# Minibinder mutations against a DUF1330 domain-containing protein

A tryptophan on a loop is the most distinctive residue of this site on a DUF1330 domain-containing protein from Pseudomonadota. The site also takes in neighbouring strands, part of a helix and the C-terminus. The binder was a 92-residue minibinder. All structures and binding effects described here were predicted by computation, and none was measured.

Target sequence: MHLIEILLPLRDADGEAFPAEYYDDLAQHLTDKFGGVTSFLRAPAEGRWHGGGATQREDIAVMEVMARSFDREWWAALKNELTAKFRQEELIVRCQMVELL

Starting binder: GEITKEEGRKLARQLAENFKKQYGIKSDVEIQEAFLLKDDDGNTMVSVMVSFKEMMKDKKGRIAPQEQGARVTSNVNDLDNPEVWEAIKVHN

This is the structural model for those sequences.
């Protein structure tokens, strides 16, 4: 299985949050193509093991899909679209081989 | 030498249980997803996505069980060594 992760900023260069539909639309698109998506904020463990805290400014949104194959052209096209939409120089899309348990 | 799926599931359960013990979690810790992977040095790692409940103030100020999530990743040889785990809080 390929684990593909898309790392998305929470805020633009001016510190403003991106519209929620940016994340919702992407999640729907990935669900339609791959049958599901897991989305979360990536932060250190919080609460009692870190003394509390809220979502941090440096947190990122992560969307993960599991796929049996990795279509480089499809992912490159998606990455380019998201890079423009999120006004980034280059978004990170990572692919790892995992054995699902 | 190779880790079978059954062996991997046992390691995932051990990591989840060790996470529960390390942080004094009183609720059951449920594994939502688990996988094996290799790090950049070729070491075998186990990763679990877990859910559990913590007694915390809700938006109304009451102390009530709140759903919590974490991703915990460890070298399979370090399941009882929390200083080297990667533990990430998960918000949905």
């Amino acid at each position: 299985m390929h684990l593909i992760e898309i790392l998305l900023p929470l805020r633009d260069a001016d510190g403003e949050a991106f519209p929620a539909e940016y994340y919702d639309d992407l999640a729907q698109h990935l669900t339609d193509k791959f049958g599901g998506v897991t989305s979360f904020l990536r932060a250190p463990a919080e609460g009692r093991w870190h003394g509390g805290g809220a979502t941090q400014r440096e947190d990122i949104a992560v969307m993960e899909v599991m796929a049996r194959s990795f279509d480089r052209e499809w992912w490159a096209a998606l990455k380019n679209e998201l890079t423009a939409k999120f006004r980034q120089e280059e978004l990170i899309v990572r692919c790892q081989m995992v054995e699902l348990l | 030498g190779e880790i079978t799926k059954e062996e991997g599931r046992k390691l995932a359960r051990q990591l989840a249980e060790n996470f529960k013990k390390q942080y004094g979690i009183k609720s059951d810790v449920e594994i939502q997803e688990a996988f094996l992977l290799k790090d950049d040095d070729g070491n075998t790692m186990v990763s679990v996505m877990v859910s559990f409940k913590e007694m915390m103030k809700d938006k109304k100020g009451r102390i009530a069980p709140q759903e919590q999530g974490a991703r915990v990743t460890s070298n399979v040889n370090d399941l009882d060594n929390p200083e080297v785990w990667e533990a990430i809080k998960v918000h949905n």

At the start, the binder's first strand paired with the target's Glu99 and Leu101, while aromatic residues from its first helix and second strand lay against the target's Trp49.

## Round 1: Glu33→Gln and Glu86→Pro

Binding-wise, the variant with Glu33→Gln and Glu86→Pro was predicted to be improved. On the binder's first strand, Glu33 had sat near a like charge, the target's Glu64, which neutral Gln33 only grazed. On the fourth strand, Glu86 had made no lasting contact. Pro86 formed a backbone hydrogen bond with the target's Leu41 and nestled against Ala45, Arg48 and Trp49.

The binder also settled into a different position. Relief of repulsion and the new packing could each have helped, but their effects were not separated. Both mutations were carried forward as the running best.

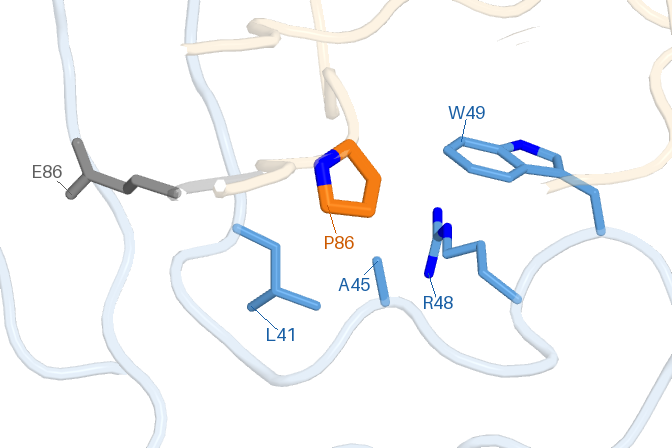
Glu86→Pro, with the old binder laid onto the new pose, showing the old side chain in gray, the new one in orange and the target's Leu41, Ala45, Arg48 and Trp49 in blue. The close-ups each come from a single predicted structure, whose polar contacts are dashed; some don't hold up in repeat predictions, and the text doesn't count them.

## Round 2: Tyr23→His

Edited by Tyr23→His, the binder was expected to bind about as strongly. Tyr23, in its first helix, had touched the target's Ala45 and Trp49 and made a backbone hydrogen bond with His50. Histidine kept only the Trp49 contact, while the binder's Glu54 picked up a hydrogen bond to His50, perhaps in compensation. Tyrosine stayed.

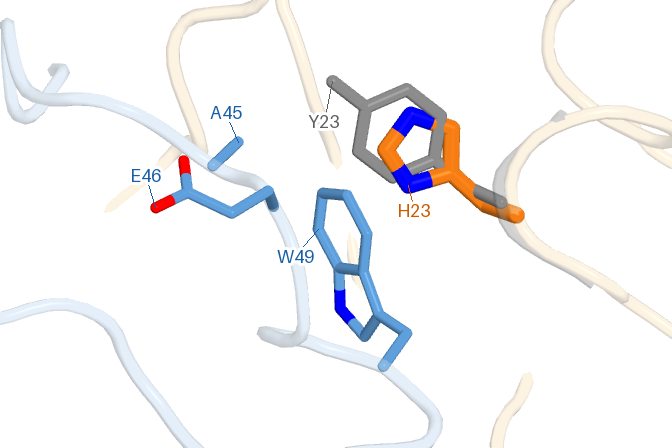
The binder's Tyr23→His beside the target's Ala45, Glu46 and Trp49.

## Round 3: Arg71→Glu

The short version for Arg71→Glu was a prediction of worse binding. Arg71, on the binder's third strand, had rested on the target's Phe40 and formed a salt bridge with Glu64. Glutamate still reached Phe40 but set a negative charge beside Glu64. Trading attraction for repulsion probably explained the decline, and the mutation was dropped.

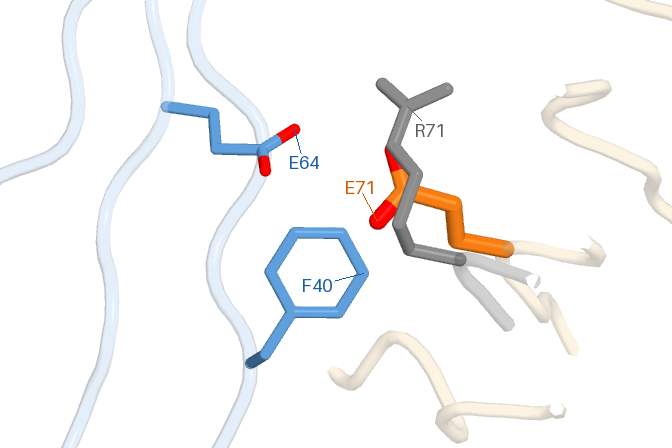
Arg71→Glu with the target's Phe40 and Glu64.

## Round 4: Arg71→Leu

When the binder took on Arg71→Leu, its modelled engagement with the target was impaired. Leucine preserved the packing against the target's Phe40 and brought no repulsion, but it could not pair with Glu64. This suggested that the salt bridge itself was valuable, and arginine was retained.

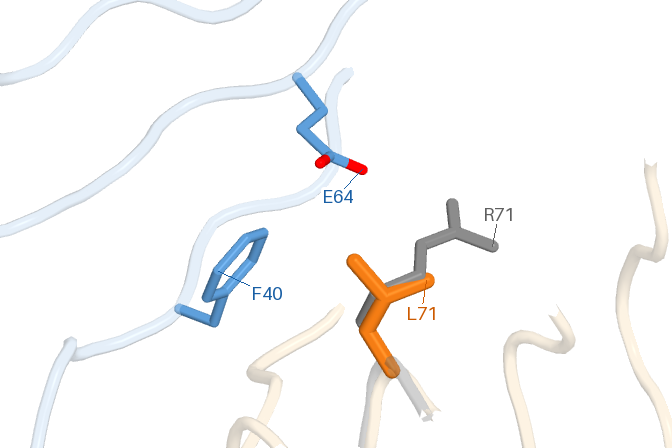
Arg71→Leu near the target's Phe40 and Glu64.

## Round 5: Glu54→Gln

The binder was changed by Glu54→Gln, with no net effect on predicted binding. Glu54, on its second strand, had leaned on the target's Trp49. Glutamine did the same and added a hydrogen bond to that residue's backbone, while the binder's Met56 lost touch with Trp49. The negative charge appeared dispensable, but the change was not adopted.

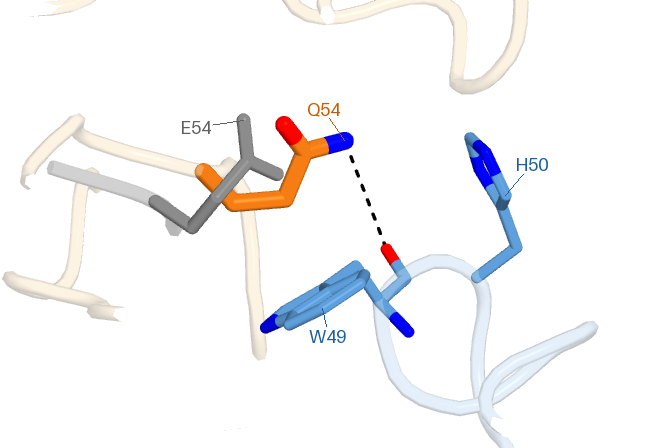
Glu54→Gln beside the target's Trp49 and His50.

## Round 6: Ala34→Gly and Arg71→Gln

The computed affinity of the variant with Ala34→Gly and Arg71→Gln came out behind the running best. On the binder's first strand, glycine kept Ala34's backbone hydrogen bond to the target's Leu101 but lost the packing against it. Gln71 no longer lay on the target's Phe40 and only brushed Glu64.

The lost salt bridge could have been enough, given the earlier substitutions at 71, so the cost of glycine remained unknown. Neither mutation was kept.

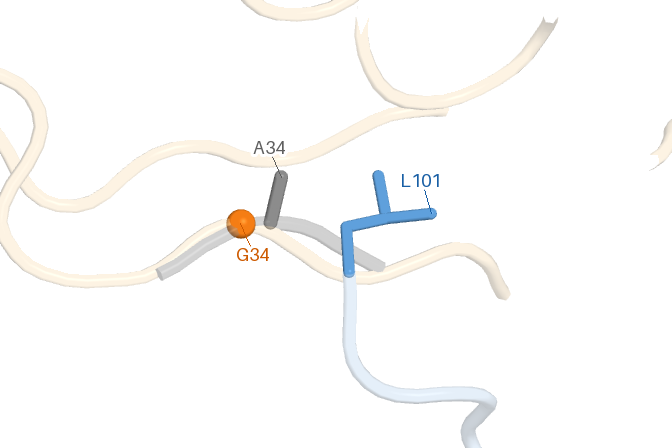
Ala34→Gly next to the target's Leu101.

## Round 7: Arg71→Asn

Binding-wise, the Arg71→Asn variant was predicted to be impaired. Short, neutral asparagine gave up both the packing on the target's Phe40 and the salt bridge, scarcely reaching Glu64. Every replacement at 71 had removed the positive charge, which pointed to that charge as the feature that mattered. Arginine stayed.

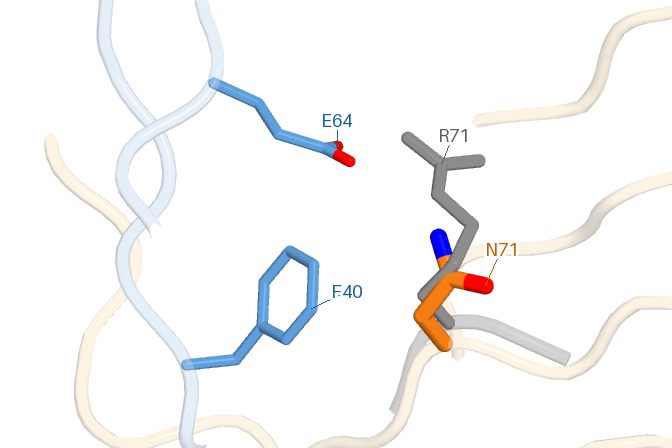
Arg71→Asn with the target's Phe40 and Glu64.

## Round 8: Ala34→Arg and Val90→Glu

Edited by Ala34→Arg and Val90→Glu, the binder was expected to bind far less strongly. Arg34 kept alanine's backbone bond and packing with the target's Leu101. On the fifth strand, Val90 had lightly touched the target's Val37 and Thr38, whereas Glu90 found no stable partner.

The binder moved, its Lys5 leaving the target's Glu99 and its Tyr23 leaving Ala45 and His50. The small changes at the mutated positions did not explain so large a loss, and neither mutation could be singled out. Both were discarded.

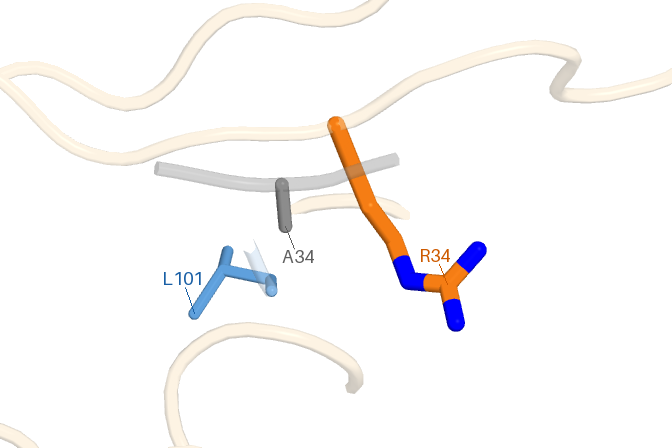
Ala34→Arg next to the target's Leu101.

## Round 9: Leu36→Ala

The short version for Leu36→Ala was that predicted binding hardly changed. Like leucine, alanine at this first-strand position formed a backbone hydrogen bond with the target's Glu99 and touched Leu101. Strand pairing probably mattered more here than side-chain size. The running best kept leucine.

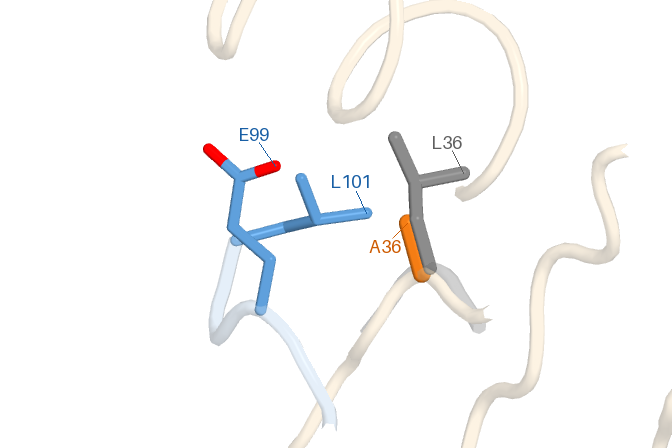
Leu36→Ala with the target's Glu99 and Leu101.

## Round 10: Lys5→Leu

When the binder took on Lys5→Leu, its modelled engagement was preserved. Lys5, in the first helix, had rested against the target's Glu99 without forming a salt bridge. Leucine only skimmed Glu99, Leu100 and Leu101, so the original contact seemed to contribute little. The mutation was not carried forward.

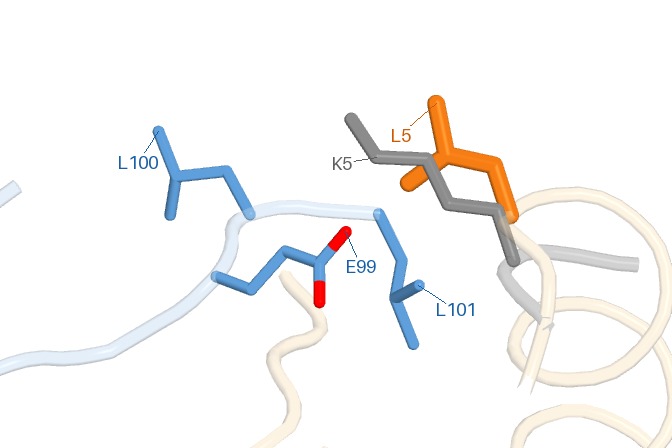
Lys5→Leu near the target's Glu99, Leu100 and Leu101.

## Round 11: His91→Tyr

The binder was changed by His91→Tyr, and what followed was an enhancement of predicted binding. His91, on the fifth strand, had lain against the target's Ala27 and Val37, with a backbone hydrogen bond to Val37. Tyrosine kept all of this and added a hydrogen bond to Asp24 in the target's helix. Its longer ring and hydroxyl probably reached an acidic partner that histidine could not. Tyr91 joined the running best.

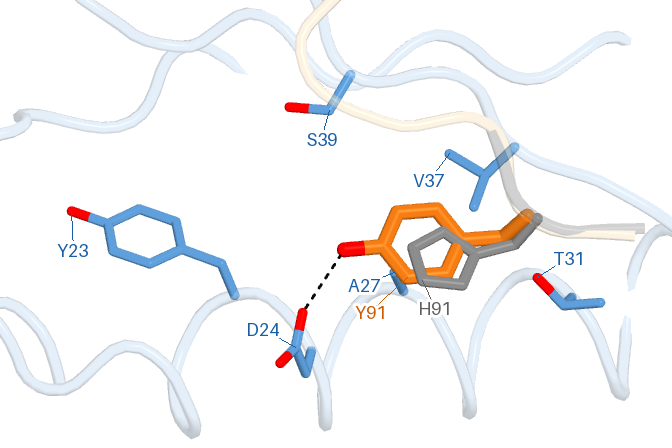
His91→Tyr among target residues including Asp24, Ala27 and Val37.

## Round 12: Glu83→Asn and Pro86→Lys

The computed affinity of the variant with Glu83→Asn and Pro86→Lys fell behind the running best. Both positions lay on the binder's fourth strand. Glu83 had only grazed the target's Arg42, and Asn83 made no lasting contact. Lys86 lost proline's backbone bond to the target's Leu41 and its packing against Ala45, Arg48 and Trp49.

The binder repositioned, and its Lys89 gained contacts with the target's Ala43 and Trp49, evidently without making up the difference. The loss could not be assigned to either mutation, and both were dropped.

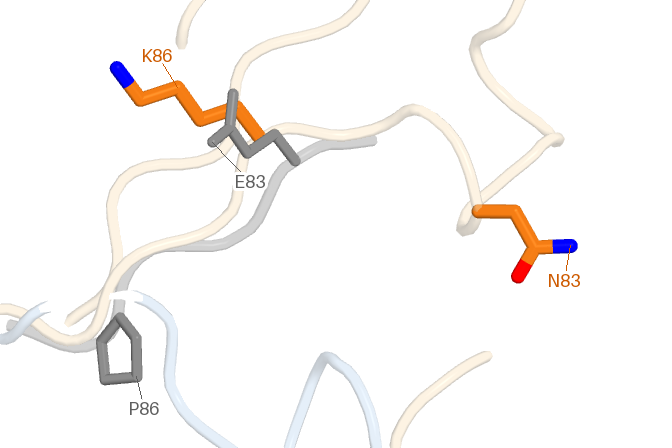
Pro86→Lys and Glu83→Asn, with the old binder laid onto the new pose and no target residue near enough to be drawn.

## Round 13: Lys89→Arg

Binding-wise, the Lys89→Arg variant was predicted to be essentially unchanged. Lys89, on the fifth strand, had formed a salt bridge with the target's Asp24 and paired with the backbone of Ser39. Arginine did both and added another hydrogen bond involving Ser39. Either basic residue seemed adequate, and lysine stayed.

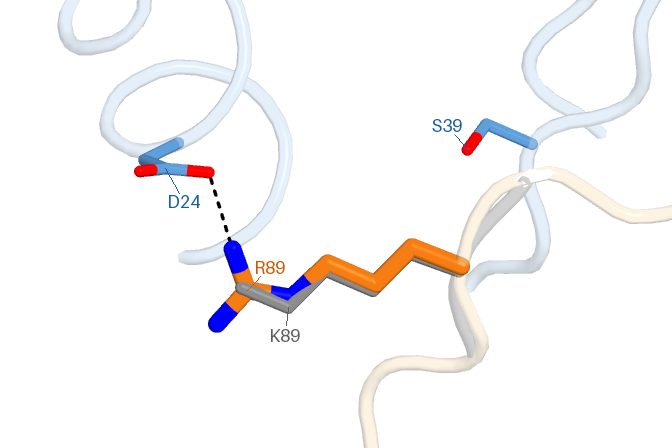
Lys89→Arg with the target's Asp24 and Ser39.

## Round 14: Ile88→Arg

Edited by Ile88→Arg, the binder was expected to bind just about as strongly. Ile88, also on the fifth strand, had paired with the backbone of the target's Ser39 and lain along Ser39, Phe40 and Leu41. Arginine retained these contacts, added a hydrogen bond to Ser39 and reached Ala61. Its long aliphatic stem may have stood in for isoleucine, but the additions brought no clear benefit and it was not adopted.

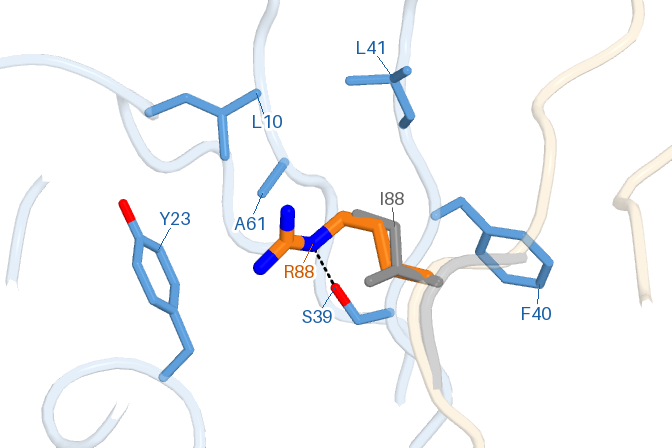
Ile88→Arg among target residues including Ser39, Phe40, Leu41 and Ala61.

## Round 15: Ile88→Phe

The short version for Ile88→Phe was a prediction of weaker binding. Phenylalanine made the same contacts as isoleucine with the target's Ser39, Phe40 and Leu41. Elsewhere, however, the binder's Tyr91 lost its hydrogen bond to the target's Asp24, and its Ala70 left Trp49. A rigid ring may have unsettled the strand where flexible arginine had not. Isoleucine was retained.

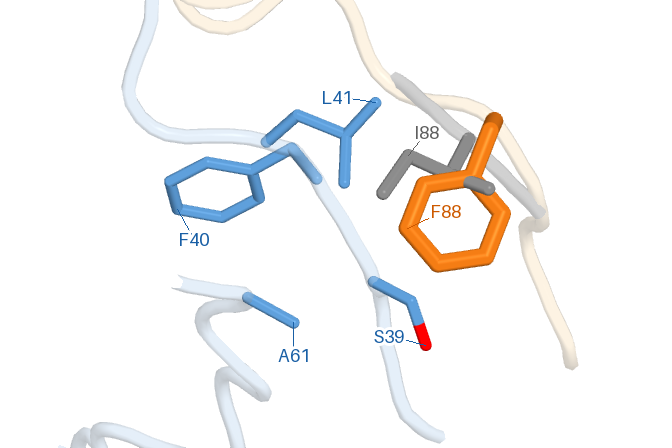
Ile88→Phe with the target's Ser39, Phe40, Leu41 and Ala61.

## Round 16: Pro86→Gln

When the binder took on Pro86→Gln, its modelled engagement was roughly preserved. Glutamine gave up proline's contacts with the target's Leu41, Ala45, Arg48 and Trp49, and only brushed His50 and Gly51. The binder found another position, forming salt bridges from its Glu54 to the target's Arg48 and from its Arg71 to the target's Glu5.

These may have offset the lost packing, so proline did not appear indispensable. It nevertheless stayed in the running best.

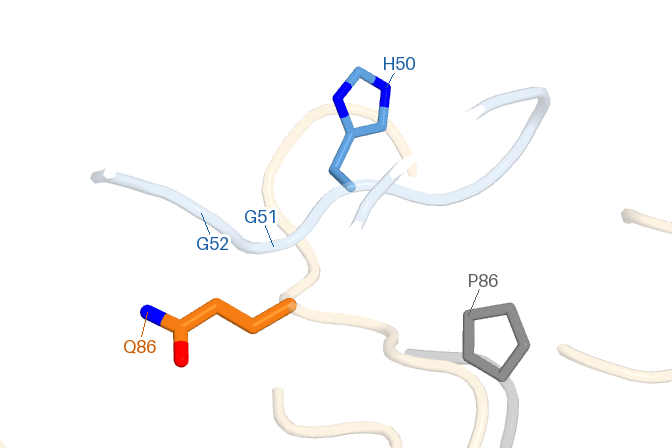
Pro86→Gln, with the old binder laid onto the new pose, near the target's His50, Gly51 and Gly52.

## Round 17: Ala87→Leu

The binder was changed by Ala87→Leu, and what followed was a large enhancement of predicted binding. Position 87, in the loop between the fourth and fifth strands, touched the target's Phe40 both before and after. With no new partner, the contacts alone did not explain the size of the gain. Leucine plausibly covered more of the aromatic ring, burying more nonpolar surface. It was carried forward.

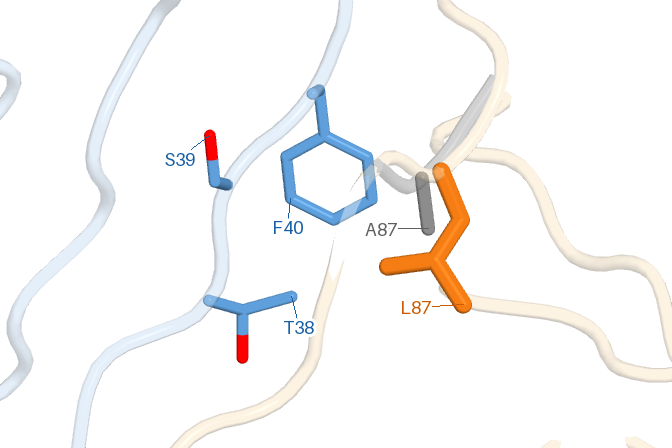
Ala87→Leu beside the target's Thr38, Ser39 and Phe40.

## Round 18: Ile88→Leu

The computed affinity of the Ile88→Leu variant came out even with the running best. Leucine reproduced the backbone bond to the target's Ser39 and the packing along Ser39, Phe40 and Leu41. The two similarly sized aliphatic residues seemed interchangeable, and isoleucine stayed.

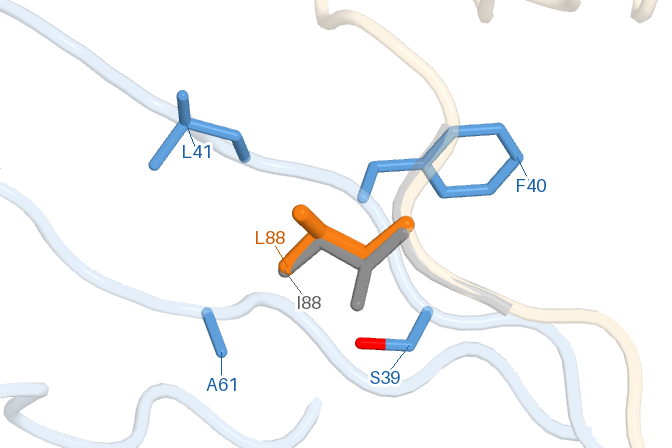
Ile88→Leu with the target's Ser39, Phe40, Leu41 and Ala61.

## The final design

The overall best carried Glu33→Gln, Glu86→Pro, Ala87→Leu and His91→Tyr. It was predicted to bind far better than the starting binder, and its interface was modelled with confidence.

Final binder: GEITKEEGRKLARQLAENFKKQYGIKSDVEIQQAFLLKDDDGNTMVSVMVSFKEMMKDKKGRIAPQEQGARVTSNVNDLDNPEVWPLIKVYN

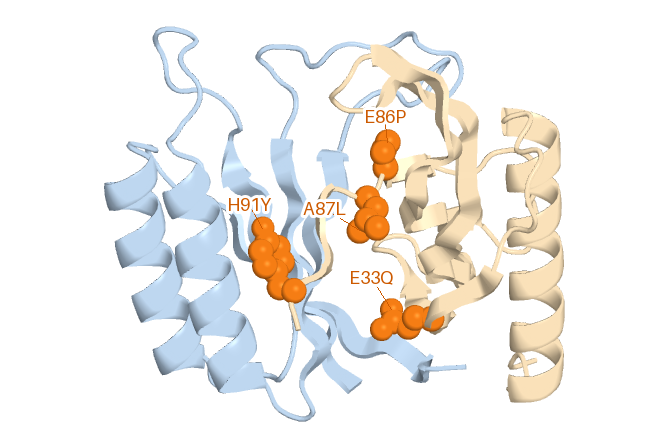
The final complex, with the target in pale blue, the binder in pale orange and the side chains that differ from the start as orange spheres.

## What this target wants from a binder

The predictions favored backbone pairing on two fronts: binder positions 34 and 36 with the target's Leu101 and Glu99, and positions 86, 88, 89 and 91 with its Val37–Leu41 strand. The binder's Phe35 covered a hydrophobic patch of the target's Leu3, Met66, Val98 and Leu100, while Phe19, Tyr23 and Phe52 helped enclose the target's Trp49. Of these four binder residues, only Tyr23 was varied.

The clearest side-chain preferences were leucine over alanine at 87 against the target's Phe40, arginine at 71 opposite Glu64, and tyrosine at 91 within reach of Asp24. Position 88 accepted isoleucine, leucine or arginine, and 89 either lysine or arginine. Neutral glutamine at 33 and proline at 86 were favored as a pair, although glutamine also served at 86. Positions 5, 23, 36 and 54 tolerated the substitutions tried.

The predictions disfavored neutral or acidic residues at 71 and phenylalanine at 88. They also disfavored Asn83 with Lys86 and, most strongly, Arg34 with Glu90, both tested only as pairs.